Nanobody designs against a Reichenbachiella plasmid stabilization protein

Target, the plasmid stabilization protein from Reichenbachiella: MAYAVEITKAAEEDIRDAYLFYTEQNNGLGHAFEVRLQQAIDSIHTFPFKSQTRFEQTRIIYLKKFPYGVHFRIDKSNSTILIVAVFHTSRDSDLWTTR

Starting nanobody, numbered sequentially along its chain: QVQLVESGGGSVQAGGSLRLSCAASGNISGIYTMGWFRQGPGKEREGVASINLIDGDTYYTDSVKGRFTISQDNAKNTIYLQMNSLKPEDTAMYFCAGFTFPLFRDGRLNYGAYWGRGTQVTVSS

In silico complex, binder last:
């Protein structure tokens, strides 16, 4: 059974904020961000164990072309991947533990 | 609303080759990535290869790198998996998948995947 991908409300807000940031610069940049974000999430769905844990149970995959990381956890017992944050790579790592 | 149909499976001897195809139809405009998964006897389904339909970037699980090649034909809405130097451990049901991620639809973000019914690949030693 393939893993289901779920996105926390906090991660949805992270995605919305990043998308709006780029779209306010121009619509083409917002679309490019969306494509790279989807590519990163697809890679997590296809190869969830390829990344190693960075802290506790959390793993990170970075977007191509954009300075963002997708933070996620794998729940093997429920066959679920939980995306918990989408943070700009310059953000303070102390914020990672709030998710 | 999306239909994925795999073909090209079969039985081969170790060292042989097979080419899988997956044709996509329906409302495919929101699918930016397609890929192949496999499930062997007594194993969990695992990702094998994926291709980003926009930029052509490809990704592979380590055990198939250098042996398998994923490709696309956008005119036919079809992806392929060329499998060379097949080994008995490649024996599995192979599934095509297409991924959708509609941002901001209905105020929620929902990640989805469409699956084909699978095609069997059997590699005898």
């Amino acid at each position: 059974m393939a893993y289901a991908v779920e996105i926390t409300k906090a991660a949805e807000e992270d995605i919305r904020d990043a998308y709006l940031f780029y779209t306010e610069q121009n619509n083409g940049l917002g679309h490019a961000f969306e494509v790279r974000l989807q590519q990163a999430i697809d890679s997590i769905h296809t190869f969830p164990f390829k990344s190693q844990t960075r802290f506790e149970q959390t793993r990170i995959i970075y977007l191509k072309k954009f300075p963002y990381g997708v933070h996620f956890r794998i729940d093997k017992s429920n066959s679920t991947i939980l995306i918990v944050a989408v943070f700009h790579t310059s953000r303070d790592s102390d914020l990672w533990t709030t998710r | 609303q999306v239909q994925l149909v795999e073909s090209g499976g079969g039985s081969v001897q170790a060292g042989g080759s097979l080419r899988l195809s997956c044709a996509a139809s329906g409302n495919i405009s929101g699918i930016y990535t397609m890929g192949w998964f496999r499930q062997g006897p007594g194993k969990e389904r695992e990702g094998v290869a994926s291709i980003n339909l926009i930029d052509g970037d490809t990704y592979y699980t380590d055990s198939v790198k250098g042996r398998f090649t994923i490709s696309q034909d956008n005119a036919k809405n079809t992806i392929y998996l060329q499998m060379n130097s097949l080994k008995p451990e490649d024996t599995a049901m192979y599934f095509c998948a297409g991924f959708t991620f509609p941002l901001f639809r209905d105020g929620r973000l929902n990640y989805g995947a469409y699956w084909g019914r699978g095609t069997q690949v059997t590699v005898s030693s």

All structures and binding effects here are computer predictions, not measurements.

What does F101→L do in the binder's CDR3, where the phenylalanine rests against target I7, L37, Q38 and I41? Predicted binding is improved, and the swap is kept. Leucine's side chain touches only Q38, but the backbones of binder L101 and G30 now hydrogen-bond to that residue, and binder R108 reaches target I7 and K9. A smaller hydrophobic side chain may let the loops settle better.

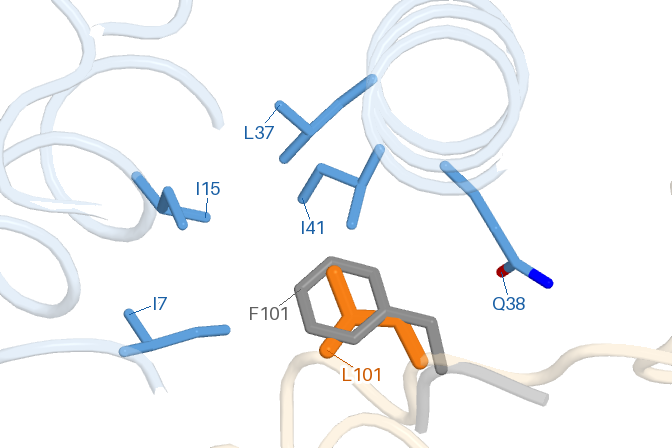
F101→L beside target I7, L37, Q38 and I41, with the old side chain gray, the new one orange and target residues blue. These views use one predicted model apiece and draw its polar contacts as dashes; the text follows the consensus of the predictions, so the two can differ.

How does G30→L/L109→K fare? G30 in CDR1 makes that backbone bond to target Q38, while L109 in CDR3 lies against target E12, I15 and R16. Predicted binding is sharply reduced, and no reliable complex emerges. Leucine may restrict the CDR1 backbone, or lysine may suit I15 and R16 poorly.

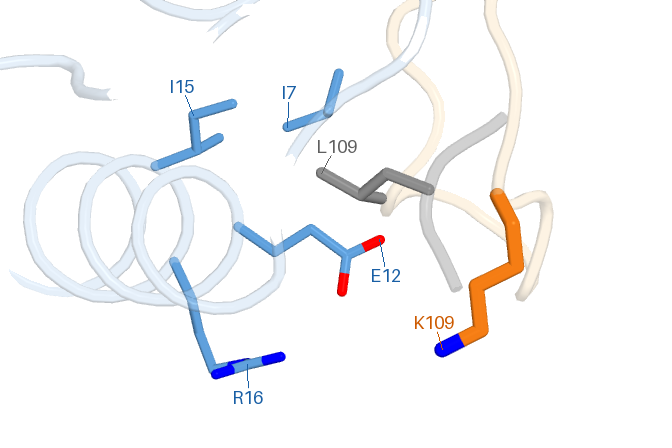
L109→K with target I7, E12, I15 and R16.

What about F99→L/L101→V in CDR3? Both residues bond to target Q38 through their backbones, and F99 also covers target D42 and H45. The pair greatly reduces predicted binding, leaving the binder's placement uncertain. Both side chains shrink, so together they may cover too little of the target helix.

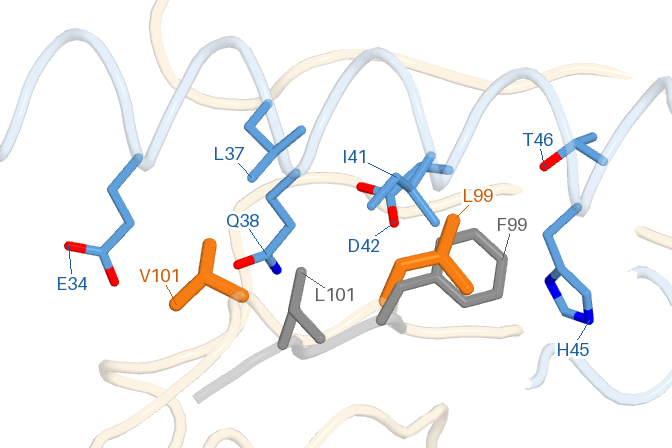
F99→L/L101→V overlaid on the earlier pose, with target Q38, I41, D42 and H45.

And F99→N alone, at that same contact with target D42 and H45? Again predicted binding is much reduced, with no dependable pose. This single swap suggests that the large aromatic ring matters and a small polar amide cannot replace it.

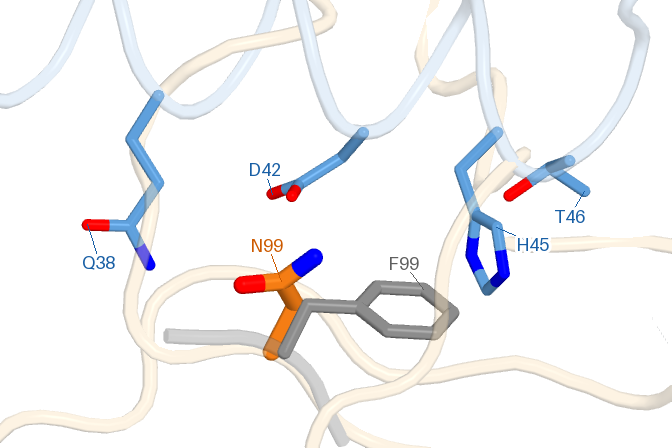
F99→N overlaid on the earlier pose, with target Q38, D42, H45 and T46.

What follows from L101→H/R108→Y? L101 meets target Q38, while R108 in CDR3 bonds to the backbone of target I7, touches K9 and forms a salt bridge with E12. Predicted binding is heavily reduced, and the complex cannot be modelled with confidence. Histidine brings polarity to a hydrophobic position and tyrosine removes a charge, but their effects cannot be separated.

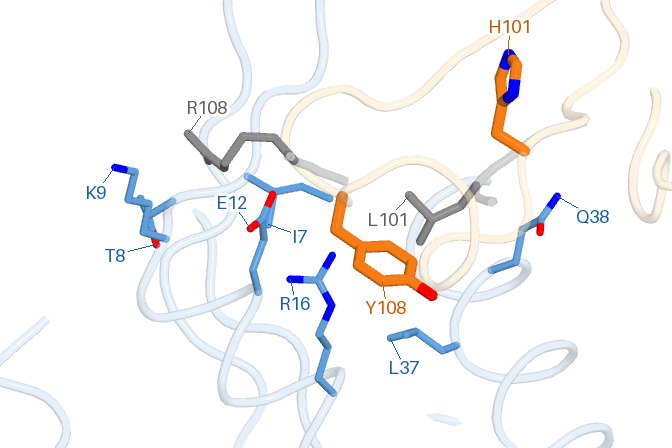
L101→H/R108→Y overlaid on the earlier pose, with target I7, K9, E12 and Q38.

How does the binder respond to I54→V/T100→R? I54 in CDR2 only grazes target V35 and Q39, and T100 in CDR3 only grazes Q38. With these swaps predicted binding is improved, and both are carried forward. V54 now sits against V35, while R100 remains at the fringe. Binder L101 and L103 gain contact with target I7 and I15, respectively, so a closer hydrophobic fit may be the reason.

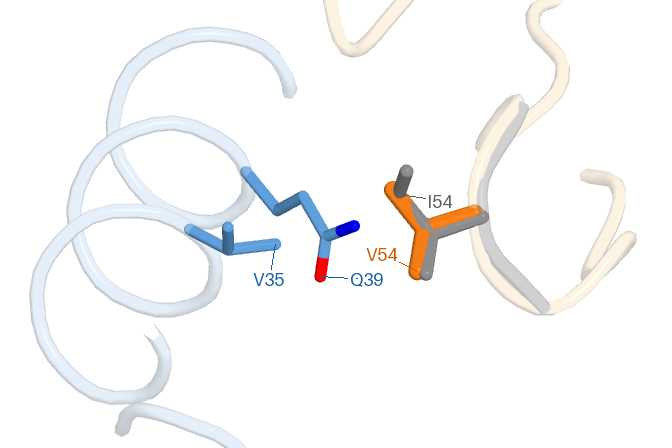
I54→V with target V35 and Q39.

What happens with F99→T/Y111→K? F99 covers target D42 and H45, and Y111 in CDR3 lies against V5, I41 and H45 while hydrogen-bonding to D42. Predicted binding is far below that of the best design so far, and no trustworthy pose is found. Losing both rings probably strips this patch of its cover, even though lysine could in principle pair with D42.

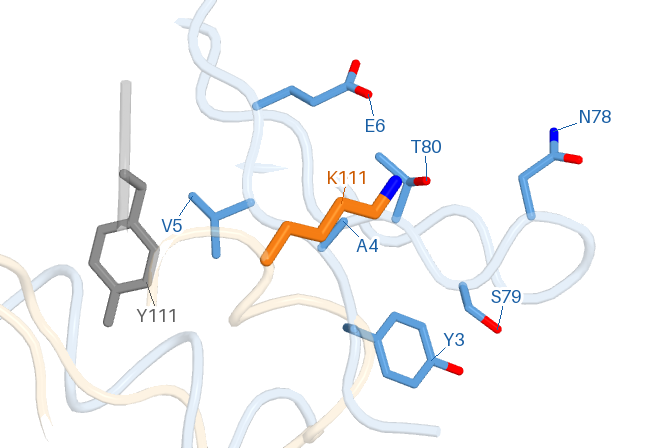
Y111→K overlaid on the earlier pose, with target residues Y3 to E6 and N78 to T80.

What is the effect of D57→Q/Y59→Q in CDR2? D57 forms a salt bridge with target K64, and Y59 hydrogen-bonds to K64 and leans on F47. Here predicted binding is reduced. Q57 keeps a hydrogen bond to K64, and Q59 touches F47 and bonds to target S43, but the recent contacts with target I7 and I15 disappear. Neutral amides probably hold this region less well than an acid and a ring.

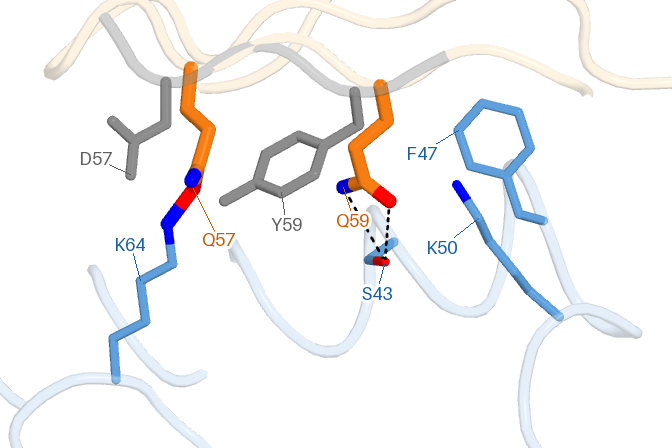
D57→Q/Y59→Q with target S43, F47, K50 and K64.

Where does T33→R/S50→E lead? T33 in CDR1 hydrogen-bonds to target D42, and S50 in CDR2 brushes target T46 and F47. The result is greatly reduced predicted binding, without a credible complex. Arginine might seem a natural partner for D42, but these long charged side chains may not fit where short ones sat.

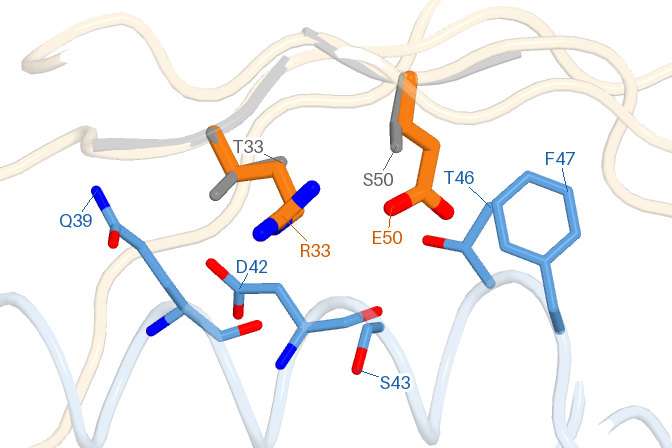
T33→R/S50→E overlaid on the earlier pose, with target D42, S43, T46 and F47.

What does I31→W/R108→K bring? I31 in CDR1 hardly meets target Q38, whereas R108 engages I7, K9 and E12. Predicted binding is strongly reduced. W31 finds no lasting contact, K108 merely skims E12, and the backbones of binder G30 and F99 lose their bonds to Q38. The bulky tryptophan may disturb the loops there, though lysine could contribute.

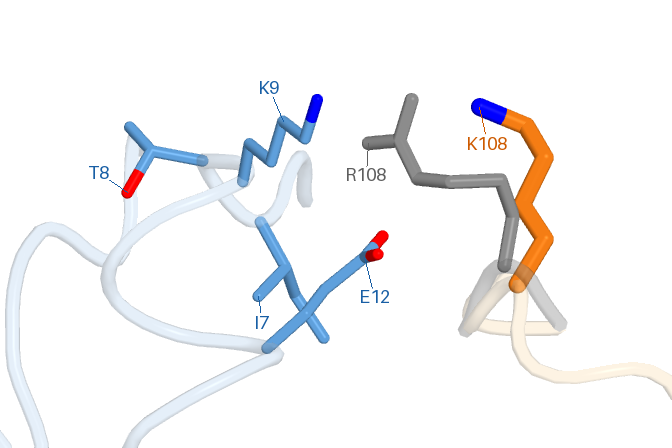
R108→K with target I7, T8, K9 and E12.

How about G30→D/Y32→S in CDR1, where G30 bonds to target Q38 and Y32 rests on V35 and Q38? These swaps leave predicted binding much reduced. D30 loses steady contact, S32 scarcely reaches Q38, and the backbone bond from binder F99 to Q38 goes too. New hydrogen bonds to target Q39 and T46 apparently cannot make up for the weaker hold around Q38.

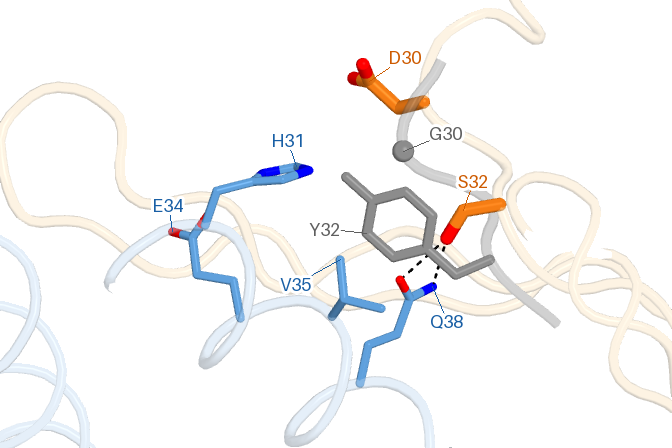
G30→D/Y32→S with target H31, E34, V35 and Q38.

What comes of I31→V/Y111→N? I31 is marginal at target Q38, while Y111 spans V5, I41, D42 and H45. A large reduction in predicted binding follows, with no settled pose. Losing the tyrosine is the likelier cause given its broad contact, but neither swap is tested alone.

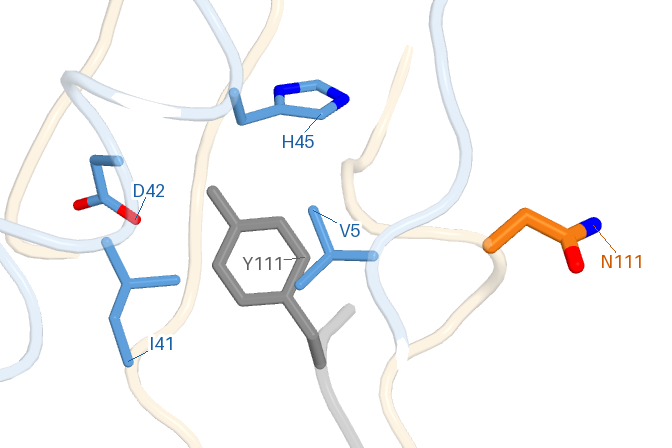
Y111→N overlaid on the earlier pose, with target V5, I41, D42 and H45.

And L103→I/Y111→F? L103 in CDR3 touches target I15, Y19 and E34, and Y111 hydrogen-bonds to target D42. Although both swaps are conservative, predicted binding is severely reduced and the pose is unreliable. Phenylalanine lacks the hydroxyl that can bond to D42, and isoleucine branches closer to the backbone, so either could be responsible.

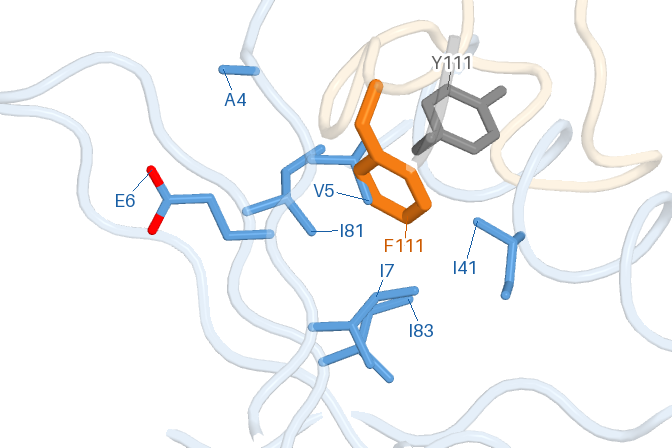
Y111→F overlaid on the earlier pose, with target V5, I7, I41, I81 and I83.

What does R100→M do, at a position that only skims target Q38? Predicted binding is reduced. Methionine is just as peripheral, and binder L103 loses contact with target I15. Direct contacts do not explain the preference for arginine, which may act through loop shape or overall charge.

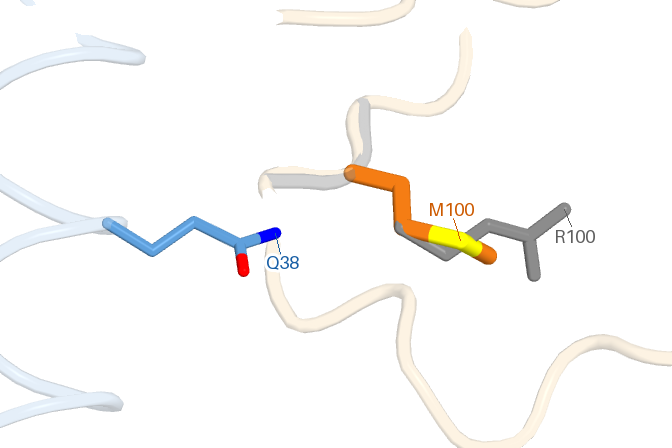
R100→M with target Q38.

How does L101→K fare, given that leucine now touches target I7 and Q38? On its own this swap greatly reduces predicted binding, and no convincing complex forms in the model. A charge is probably unwelcome beside I7, consistent with a position that prefers a medium-sized hydrophobic residue.

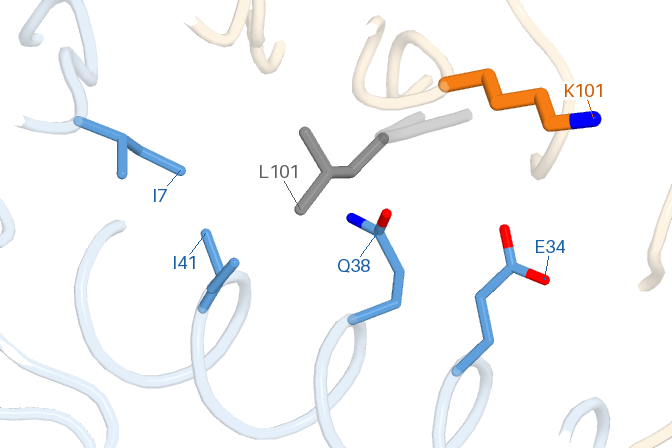
L101→K with target I7, E34, Q38 and I41.

What happens with N52→E/G112→K? N52 in CDR2 hydrogen-bonds to target Q39, and G112 in CDR3 has no persistent target contact. Predicted binding is improved, making this the best design so far. E52 stays against Q39 and adds a salt bridge to target K64, while K112 remains clear of the target. The new charge pair is the likelier reason, though an indirect effect of lysine is possible.

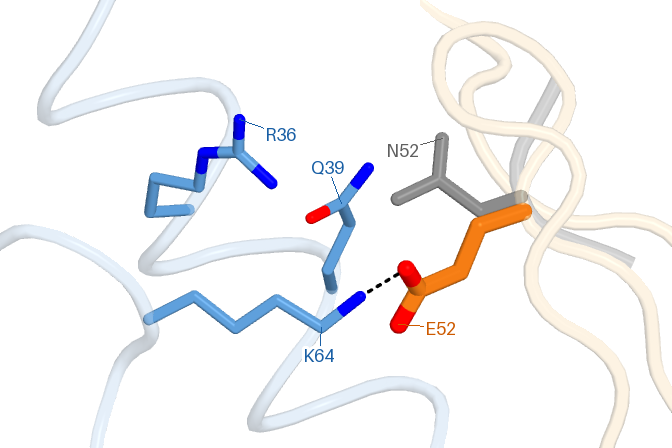
N52→E with target R36, Q39 and K64.

What is the effect of R108→Q alone, where arginine contacts target I7 and K9 and pairs with E12? Predicted binding is essentially unchanged, and arginine stays. Glutamine retains only a contact with E12, so the salt bridge and the bond to I7 appear dispensable. This points toward the accompanying swaps in the earlier pairs involving position 108, without clearing tyrosine or lysine.

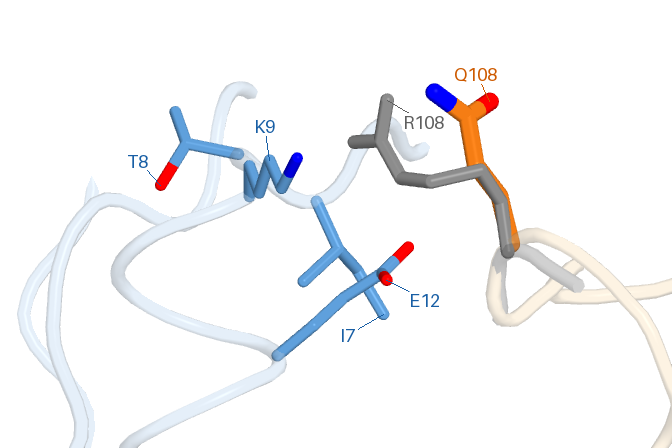
R108→Q with target I7, T8, K9 and E12.

What about E52→D/L109→Y? E52 meets target Q39 and K64, and L109 lies against I7, E12 and I15. The pair leaves predicted binding about the same and is not adopted. D52 forms salt bridges with both target R36 and K64 and bonds to Q39, while Y109 keeps leucine's contacts. The gains may be offset elsewhere, as binder Y59, L101 and L103 lose their links to target K64, I7 and Y19, respectively.

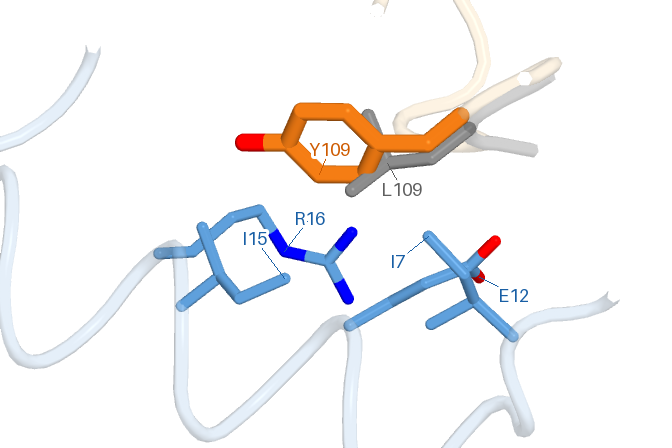
L109→Y with target I7, E12, I15 and R16.

The best design overall carries N52→E/I54→V/T100→R/F101→L/G112→K. Its predicted binding is greatly improved over the start, and its interface is modelled with confidence.

Final nanobody: QVQLVESGGGSVQAGGSLRLSCAASGNISGIYTMGWFRQGPGKEREGVASIELVDGDTYYTDSVKGRFTISQDNAKNTIYLQMNSLKPEDTAMYFCAGFRLPLFRDGRLNYKAYWGRGTQVTVSS

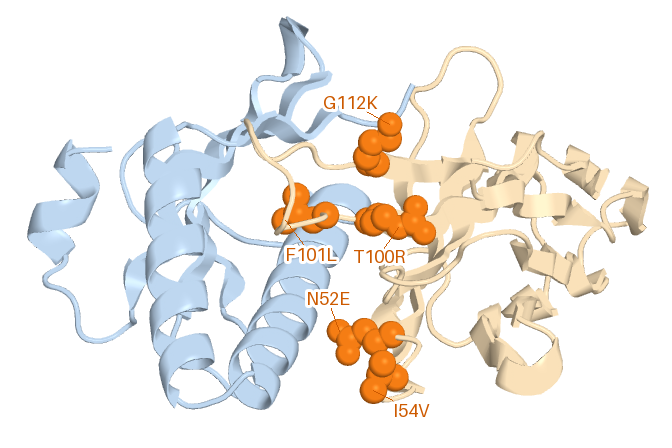
The final complex, with the target pale blue, the binder pale orange and side chains that differ from the start as orange spheres.

The predictions favor a binder that covers the target helix from V35 to H45. Binder F99 and Y111 supply aromatic rings near target H45, T33 and Y111 hydrogen-bond to target D42, and the backbones of G30, F99 and L101 hold target Q38, with Y32 alongside. Hydrophobic side chains at binder 101, 103 and 109 suit target I7, I15 and Y19, with leucine preferred at 101. Acids at binder 52, 55 and 57 complement target R36 and K64, while Y59 rests on target F47. Arginine is favored over methionine at binder 100, whereas 108 accepts glutamine.

The clearest things to avoid are a small polar residue at binder 99 and lysine at 101. Replacing G30 or Y111, or placing bulky or charged residues at 31, 33 and 50, also looks unfavorable, though that evidence comes only from paired swaps.